User: The target is a DC-UbP/UBTD2 N-terminal domain-containing protein from green plants: MGCAGSTPAKGDGNVKKIRKPKPWKHPQPITKSQLVQMREEFWDTAPHYGGRKEIWDALRAASEADLTLAQAIVDSAGVIVQNADLTICYDERGAKYELPKYVLSEPTNIIRDS
The starting binder is an antibody Fv: VH: QVQLVQSGAEVKKPGSSVKVSCKASGGIFIVQPISWVRQAPGQGLEWMGWIYPVLGKTNYAQKFQGRVIITADESSNTAYMELNSLKSEDTAVYYCAKRPPRSRRERDEPSPITFSIWGQGTMVTVSS VL: DIVLTQTPLSLPVSLGDQASISCRSSQSLLDSFGNTELHWYLQKPGQSPKLLIYKVSNRYSGVPDRFSGSGSGTDFTLKISRVEAEDLGVYFCSQVSENAPTTFGAGTKLELK

Predicted starting complex, target first:
């Protein structure tokens, strides 16, 4: 039942090594240009609904970087990683950061624009 | 291009419930907050609440707290607004609305957090 | 809640007139990002609202340049330099806040004398 296990500062910060997301399908096929648009909309919108701007900026930078650089960014920003694929993270104040898969990788059912 | 298409008009009795759907089409997906706004006949606009589906967050206007449930289904690209314990005062046109998609080309302009895309409206009439 | 007070509630005009609509907020609309999320909509009879001006002064795509918005803090104004028939309808100001409910002004009906 773990009332004590509900705090963001416990146990969940033990995931230190991030990894590449598993292949996934979007509920509807999307084009690359739609994906880019969805990503821009997410990063522009989500910071208004909680969390700290500097953490959101770090997560955006990590999402656009290769794994080695992404790891360095996450570590230096003090992001507490709950899911190794970065879909759920916290900051030291306990604010939750949820990243949809589409900002982290391309779906397997992406439609090519050309 | 981007469209929000709502379910058809409904006539309801007091004490019942209504669930209005709002389907996004035209190359846009329910990844941005969707708001619900209503307008009683001859009256102004009244915000009811929003859902931000990718974050699983909702926020309801205090007036509707406990009576409204806003949900979304990403697989069908559809948002829903359910209003319970209907009263005659709930007779209104109900709209869903969202902000426009943003492109990289527009990064130097302010990004509007506003409602530029509106559904066509759903008339809900509550009468005995 | 942030209250938006519009004046006047009814604005009779002749075509070609200049029109001015005021929106006053119960508190400053400057947000933590340095933005002021004060927006203007036009609703024509039987239609959904349409966005005209966003973030105080920016015309939305397709909006004629006879529409302009101005203001800061708590006082905002929408102006129409020369009213045309297609401009008739009800104008609403609105604010969007990350930490408070979205609210609308009561509306200003722009109508022919």
């Amino acid at each position: 039942m773990g009332c004590a296990g509900s705090t963001p500062a416990k146990g969940d910060g033990n995931v230190k090594k991030i990894r590449k997301p598993k292949p996934w399908k979007h509920p509807q096929p999307i084009t690359k240009s739609q994906l880019v648009q969805m990503r821009e909309e997410f990063w522009d919108t989500a910071p208004h609904y909680g969390g700290r701007k500097e953490i959101w900026d770090a997560l955006r930078a990590a999402s656009e970087a290769d794994l080695t650089l992404a790891q360095a960014i996450v570590d230096s920003a003090g992001v507490i990683v709950q899911n190794a694929d970065l879909t759920i993270c916290y900051d030291e104040r306990g604010a939750k950061y949820e990243l949809p898969k589409y900002v982290l990788s391309e779906p397997t059912n992406i439609i090519r624009d050309s | 291009q981007v469209q929000l298409v709502q379910s058809g008009a409904e006539v309801k009795k007091p004490g019942s419930s209504v669930k209005v759907s709002c389907k996004a089409s035209g190359g846009i997906f329910i990844v941005q907050p969707i708001s619900w706004v209503r307008q009683a006949p001859g009256q102004g606009l009244e915000w009811m609440g929003w859902i931000y589906p990718v974050l699983g967050k909702t926020n309801y206007a205090q007036k509707f707290q406990g009576r409204v449930i806003i949900t979304a289904d990403e697989s069908s690209n559809t948002a829903y607004m359910e209003l319970n314990s209907l009263k005659s005062e709930d007779t209104a046109v109900y709209y869903c609305a969202k902000r426009p998609p943003r492109s990289r080309r527009e990064r130097d302009e302010p990004s509007p957090i506003t409602f530029s895309i509106w559904g066509q409206g759903t008339m809900v009439t509550v009468s005995s | 809640d942030i209250v938006l007070t519009q004046t006047p509630l009814s604005l009779p005009v002749s075509l070609g007139d200049q029109a001015s609509i005021s929106c006053r907020s119960s508190q400053s609309l400057l947000d933590s990002f340095g933005n002021t999320e004060l927006h203007w909509y036009l609703q024509k009879p039987g239609q959904s609202p349409k966005l005209l001006i966003y973030k105080v002064s920016n015309r939305y795509s397709g909006v004629p340049d006879r529409f302009s918005g101005s203001g800061s803090g708590t006082d905002f104004t929408l102006k129409i330099s020369r009213v045309e028939a297609e401009d008739l309808g009800v104008y609403f100001c609105s604010q969007v806040s990350e930490n408070a409910p979205t609210t609308f002004g009561a509306g200003t009906k722009l109508e022919l004398k």
Where do they meet?

Reply: The site centres on a helical stretch of the target from Glu40 to Tyr49, flanked by His26 through Met38 and by Glu98 and Tyr102. The heavy chain (HC) supplies most contacts, while the light chain (LC) reaches target Pro47, His48 and Lys53. Numbering is sequential along each chain. All structures and effects here come from a structural model, so they are plausible predictions that no experiment has checked.

User: What happens with HC proline 33 to alanine, proline 101 to isoleucine and serine 111 to proline?

Reply: This variant ranks lower, so the starting design remains the template, the best so far on which variants are built. Originally, HC Pro33 rests against target Thr45 and Tyr49, HC Pro101 grazes target Gln37 and Glu41, and HC Ser111 has no stable contact. The variant cannot be placed reliably, leaving the cause unclear.

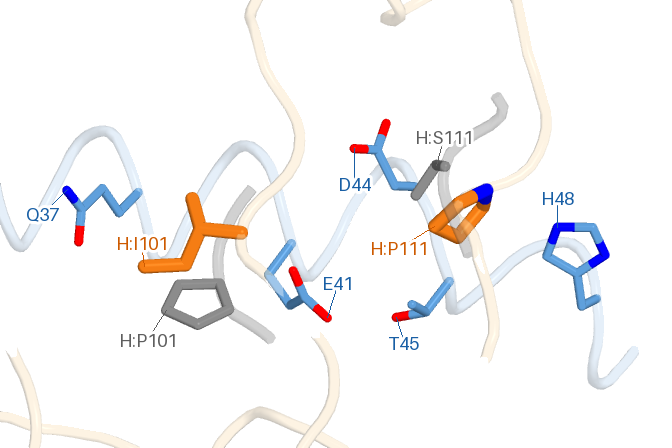
HC proline 101 to isoleucine and serine 111 to proline are shown with target Gln37, Glu41 and Asp44, with old side chains gray, new ones orange and target residues blue. Throughout, dashed lines are the polar contacts of just the one model drawn; the text goes by what most predictions agree on, which may be fewer bonds.

User: And HC leucine 55 to isoleucine?

Reply: Predicted affinity is higher, and this becomes the template. Leucine lies against target Phe42 and Glu98, whereas isoleucine only brushes them and Tyr49. Elsewhere, HC Arg99 gains packing against target Thr45, and the HC Ser111 backbone hydrogen-bonds to target Asp44. The reshaped CDR-H2 side chain may let the antibody settle differently.

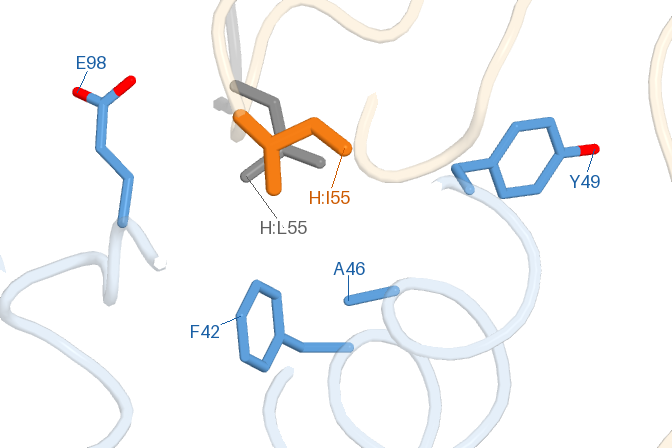
HC leucine 55 to isoleucine is shown with target Phe42, Tyr49 and Glu98.

User: What about HC isoleucine 28 to phenylalanine, tyrosine 52 to phenylalanine and isoleucine 113 to lysine?

Reply: Together they are expected to hurt, and the template stays. HC Phe28 touches target Gln34 more lightly than isoleucine does, while the other two positions keep their partners. The contacts just gained by HC Arg99 and Ser111 disappear, which may explain the decline.

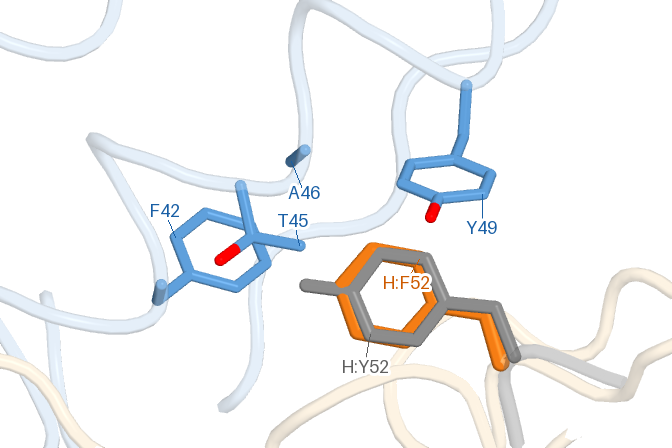
HC tyrosine 52 to phenylalanine is shown with target Thr45, Ala46 and Tyr49.

User: Suppose HC tyrosine 52 to phenylalanine and isoleucine 113 to lysine come with glycine 56 to aspartate?

Reply: That ranks lower and is set aside. HC Phe52 adds target Phe42, and HC Lys113 hydrogen-bonds to the target His48 backbone, but the same HC Arg99 and Ser111 contacts vanish. HC Gly56 skims target Glu98, whereas aspartate finds no lasting partner. Repulsion between the acids is possible, though the variant does not isolate it.

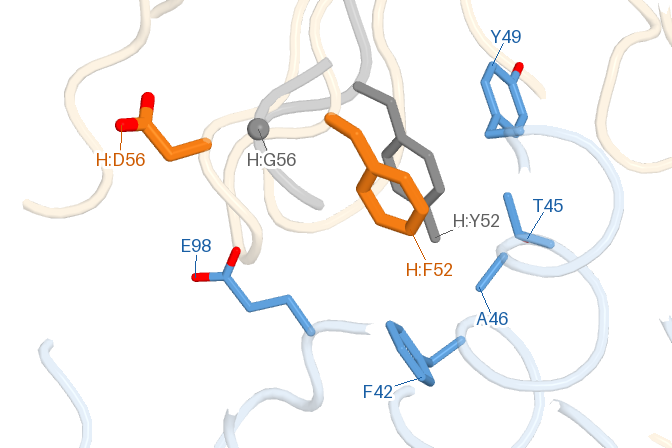
HC tyrosine 52 to phenylalanine and glycine 56 to aspartate appear with target Phe42, Tyr49 and Glu98.

User: How about HC isoleucine 28 to phenylalanine, proline 100 to glutamate and isoleucine 113 to lysine?

Reply: This combination is expected to help, and all three enter the template. HC positions 28 and 113 still meet target Gln34 and His48 respectively, and HC position 100 has no steady contact either way. Target Glu41 gains a salt bridge with HC Arg99 and packing from HC Gln32, and HC Pro112 meets target Asp44, although HC Phe29 loses some packing. Replacing proline may let CDR-H3 rearrange, but the credit belongs to the set.

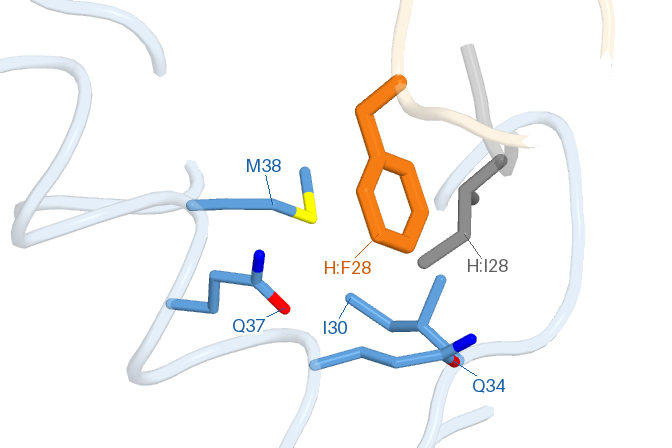
HC isoleucine 28 to phenylalanine appears with target Gln34 and Met38, the old binder overlaid on the new pose.

User: What of HC tyrosine 52 to phenylalanine and arginine 107 to lysine, with LC serine 97 to leucine?

Reply: The variant ranks higher and becomes the template. Lacking the hydroxyl, HC Phe52 keeps target Thr45 and Ala46 and trades Tyr49 for Phe42, a suitable neighbour for a nonpolar ring. HC Phe29 gains target His26, Gln28 and Ile30. The other substitutions make no stable contact. Since HC Phe52 also occurs in two lower-ranking variants, it cannot be called beneficial by itself.

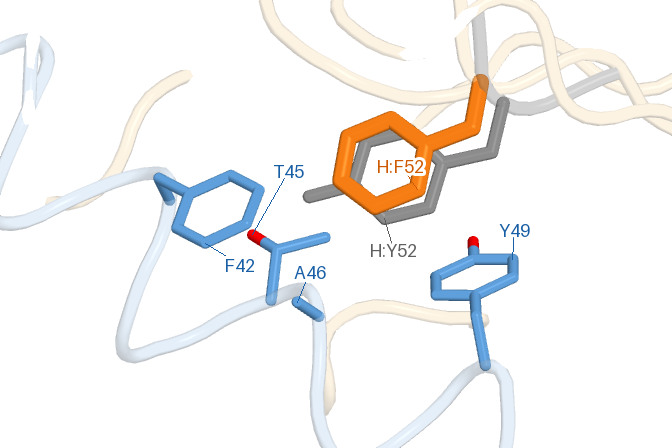
HC tyrosine 52 to phenylalanine is drawn with target Phe42, Thr45, Ala46 and Tyr49.

User: And HC phenylalanine 28 to tyrosine, phenylalanine 52 to serine and arginine 99 to lysine?

Reply: Predicted affinity is much lower, so none is kept. HC Tyr28 shifts from target Gln34 to a hydrogen bond with Gln37. Small HC Ser52 loses the ring's packing, and HC Lys99 loses the salt bridges to target Glu41 and Asp44 despite keeping the charge. Together these losses probably loosen the hold on the central helix.

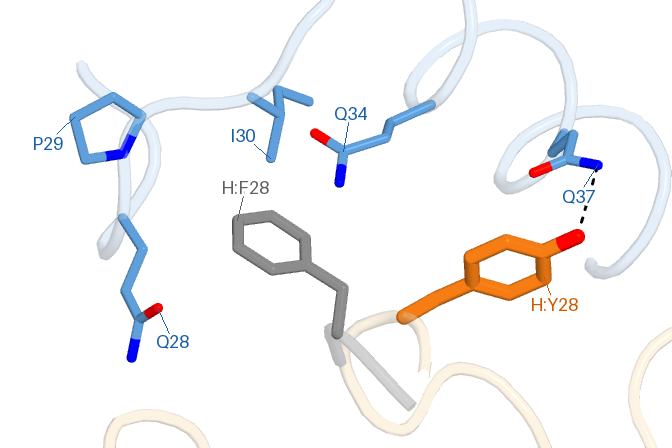
HC phenylalanine 28 to tyrosine is shown with target Gln34 and Gln37.

User: What does HC serine 103 to arginine do?

Reply: The ranking is about the same, and the template keeps serine. Neither residue engages the target steadily, so the added charge apparently finds no partner.

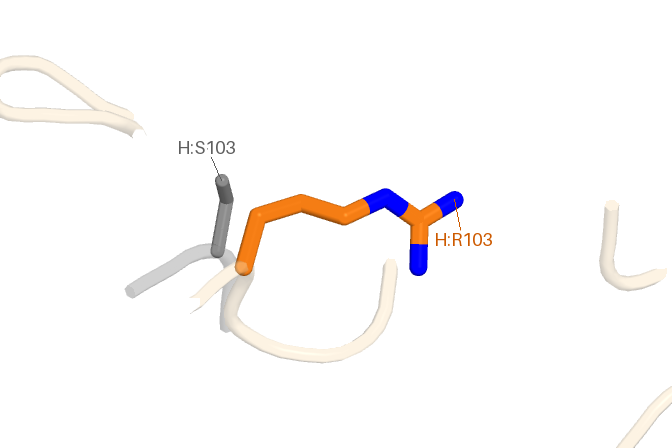
HC serine 103 to arginine is shown, with no target residue near enough to draw.

User: And HC tryptophan 50 to methionine?

Reply: It is expected to hurt, so tryptophan stays. Both side chains touch target Tyr49, but a broad, rigid indole probably supports that ring better than a slim, flexible methionine.

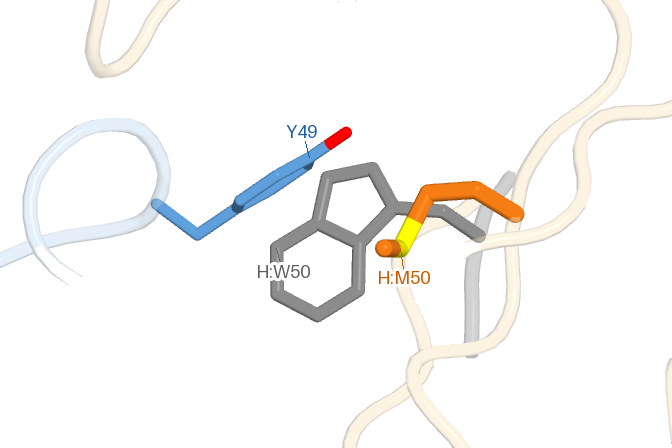
HC tryptophan 50 to methionine appears with target Tyr49.

User: What about HC phenylalanine 29 to valine, valine 31 to alanine and proline 112 to glutamate?

Reply: This ranks far lower, leaving the template unchanged. HC Phe29 spans target His26, Gln28, Ile30 and Met38, and valine holds none of them. HC Ala31 gives up target Met38 and merely grazes Tyr102. HC Glu112 hydrogen-bonds to target Thr45 but lacks proline's contact with target Asp44, whose salt bridge to HC Arg99 also goes. Lost hydrophobic coverage and an acid near an acidic surface could both contribute.

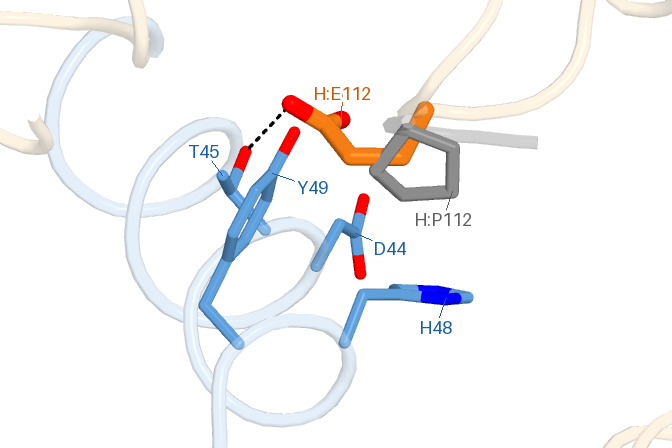
HC proline 112 to glutamate is drawn with target Asp44, Thr45, His48 and Tyr49.

User: How does HC arginine 99 to threonine fare?

Reply: Predicted affinity is essentially unchanged, and arginine is retained. Threonine forfeits the salt bridges to target Glu41 and Asp44 without replacing them. Their attraction may barely repay the cost of pulling charges out of water. This hints that the earlier drop with HC Lys99 owes more to the accompanying substitutions.

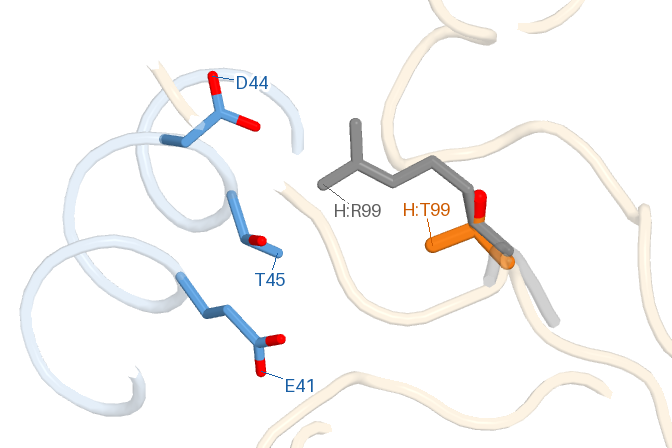
HC arginine 99 to threonine is shown with target Glu41, Asp44 and Thr45.

User: And HC valine 54 to glutamate?

Reply: It ranks about level, so valine remains. Both lie against target Phe42 and Tyr102, with glutamate's methylene groups perhaps standing in for valine. New contacts from HC Ile55 to target Phe42 and HC Lys57 to the target Lys96 backbone bring no clear gain.

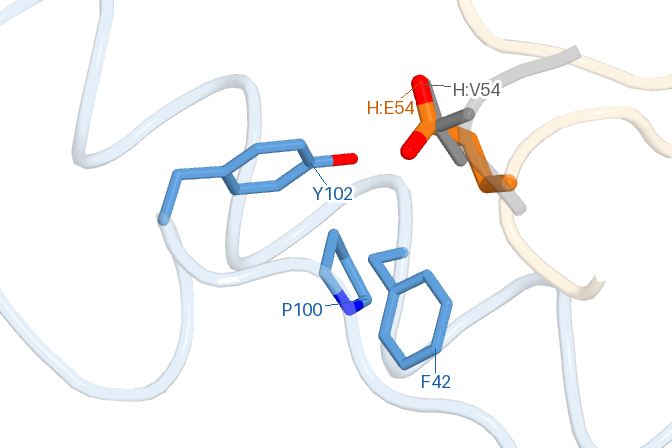
HC valine 54 to glutamate appears with target Phe42, Pro100 and Tyr102.

User: What about HC phenylalanine 52 to histidine and isoleucine 55 to valine, with LC serine 32 to histidine?

Reply: The expected effect is neutral, and the template stands. HC His52 hydrogen-bonds to target Thr45 and leans on Tyr49, while HC Val55 meets target Phe42 instead of Glu98. LC position 32 still just brushes target Lys53. In CDR-H1, HC Phe28 and Ile30 gain contacts as HC Phe29 loses some, so the exchanges may cancel.

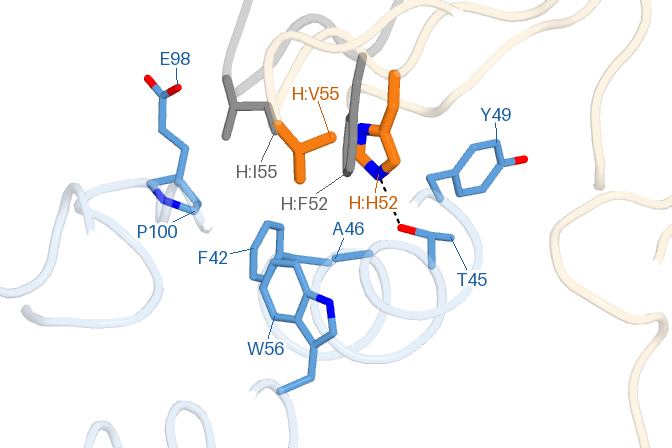
HC phenylalanine 52 to histidine and isoleucine 55 to valine appear with target Phe42, Thr45, Tyr49 and Glu98.

User: What happens with HC lysine 113 to histidine?

Reply: Predicted affinity is far lower, so lysine stays. Lysine lies along target His48 and Tyr49. Histidine hydrogen-bonds to both, but HC Pro112 loses target Asp44 and LC Glu98 loses target His48. The stiffer ring may disturb its neighbours, and losing the positive charge may matter too.

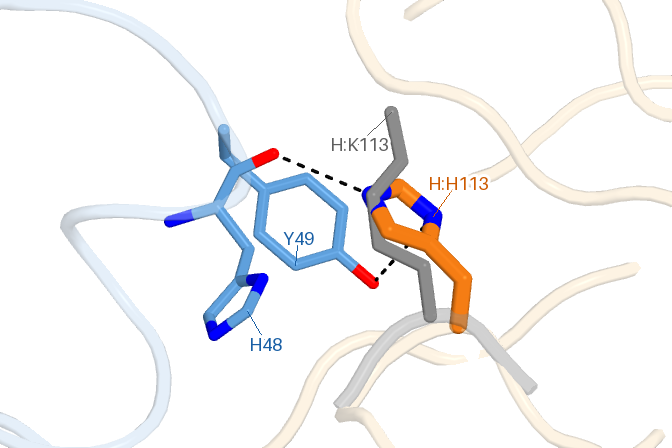
HC lysine 113 to histidine is drawn with target His48 and Tyr49.

User: And HC lysine 113 to serine?

Reply: That is expected to hurt greatly and is not adopted. Serine keeps neither of lysine's contacts. Taken with histidine, this suggests that the template depends on lysine's flexible reach, its charge, or both.

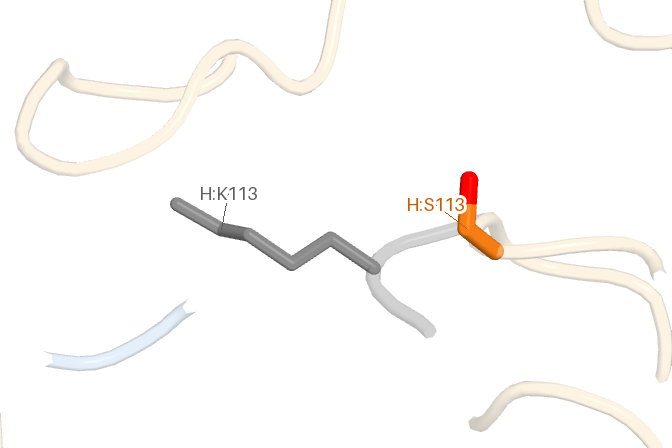
HC lysine 113 to serine is shown with the old binder overlaid on the new pose and no target residue close enough to draw.

User: How about HC phenylalanine 29 to isoleucine?

Reply: The variant ranks lower, and phenylalanine is kept. Isoleucine loses the patch of target His26, Gln28, Ile30 and Met38, and a new contact between HC Val54 and target Pro100 does not compensate. Hydrophobicity alone seems insufficient without the ring's size and shape.

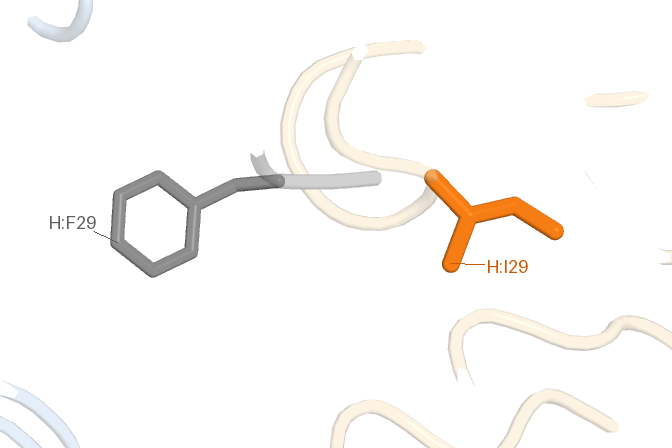
HC phenylalanine 29 to isoleucine appears with the old binder overlaid on the new pose and no target residue within drawing range.

User: And HC phenylalanine 29 to serine, with LC phenylalanine 33 to glutamine and glutamate 98 to phenylalanine?

Reply: It ranks much lower, and the template holds. Beyond removing the HC Phe29 ring, it replaces LC Phe33, which covers target Pro47, His48 and Lys53, and LC Glu98, which touches target His48. Losing two aromatic contacts is a plausible cause, but there is no dependable structure to confirm it.

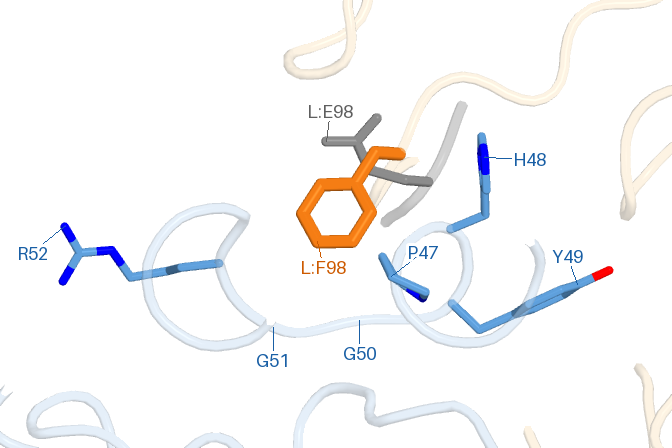
LC glutamate 98 to phenylalanine is shown with target Pro47, His48 and Tyr49.

User: Which design is best overall, and what does this target want?

Reply: The current template ranks far higher than the start, with a confidently predicted interface. It carries HC Phe28, Phe52, Ile55, Glu100, Lys107 and Lys113, plus LC Leu97: VH: QVQLVQSGAEVKKPGSSVKVSCKASGGFFIVQPISWVRQAPGQGLEWMGWIFPVIGKTNYAQKFQGRVIITADESSNTAYMELNSLKSEDTAVYYCAKREPRSRREKDEPSPKTFSIWGQGTMVTVSS VL: DIVLTQTPLSLPVSLGDQASISCRSSQSLLDSFGNTELHWYLQKPGQSPKLLIYKVSNRYSGVPDRFSGSGSGTDFTLKISRVEAEDLGVYFCSQVLENAPTTFGAGTKLELK

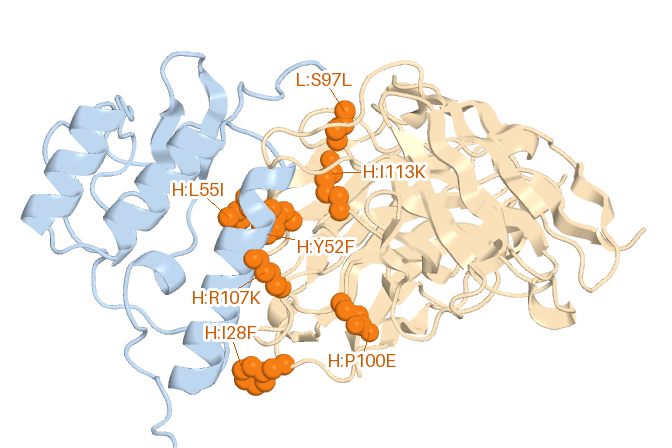
The final complex shows the target in pale blue and the binder in pale orange, with side chains that differ from the start as orange spheres.

The predictions favor large aromatic side chains at HC Phe29, over target His26, Gln28, Ile30 and Met38, and at HC Trp50, against target Tyr49. They also favor lysine at HC 113, along target His48 and Tyr49, and isoleucine over leucine at HC 55. Combined substitutions give weaker support for a ring at HC 52 and for keeping HC Val31, Pro33, Pro112 and LC Phe33.

They argue against shrinking the aromatic residues or putting histidine or serine at HC 113. HC positions 54, 99 and 103 tolerate the single substitutions tried. Overall, the predictions favor well-fitted packing around the central helix, and extra salt bridges or hydrogen bonds do not reliably raise predicted affinity.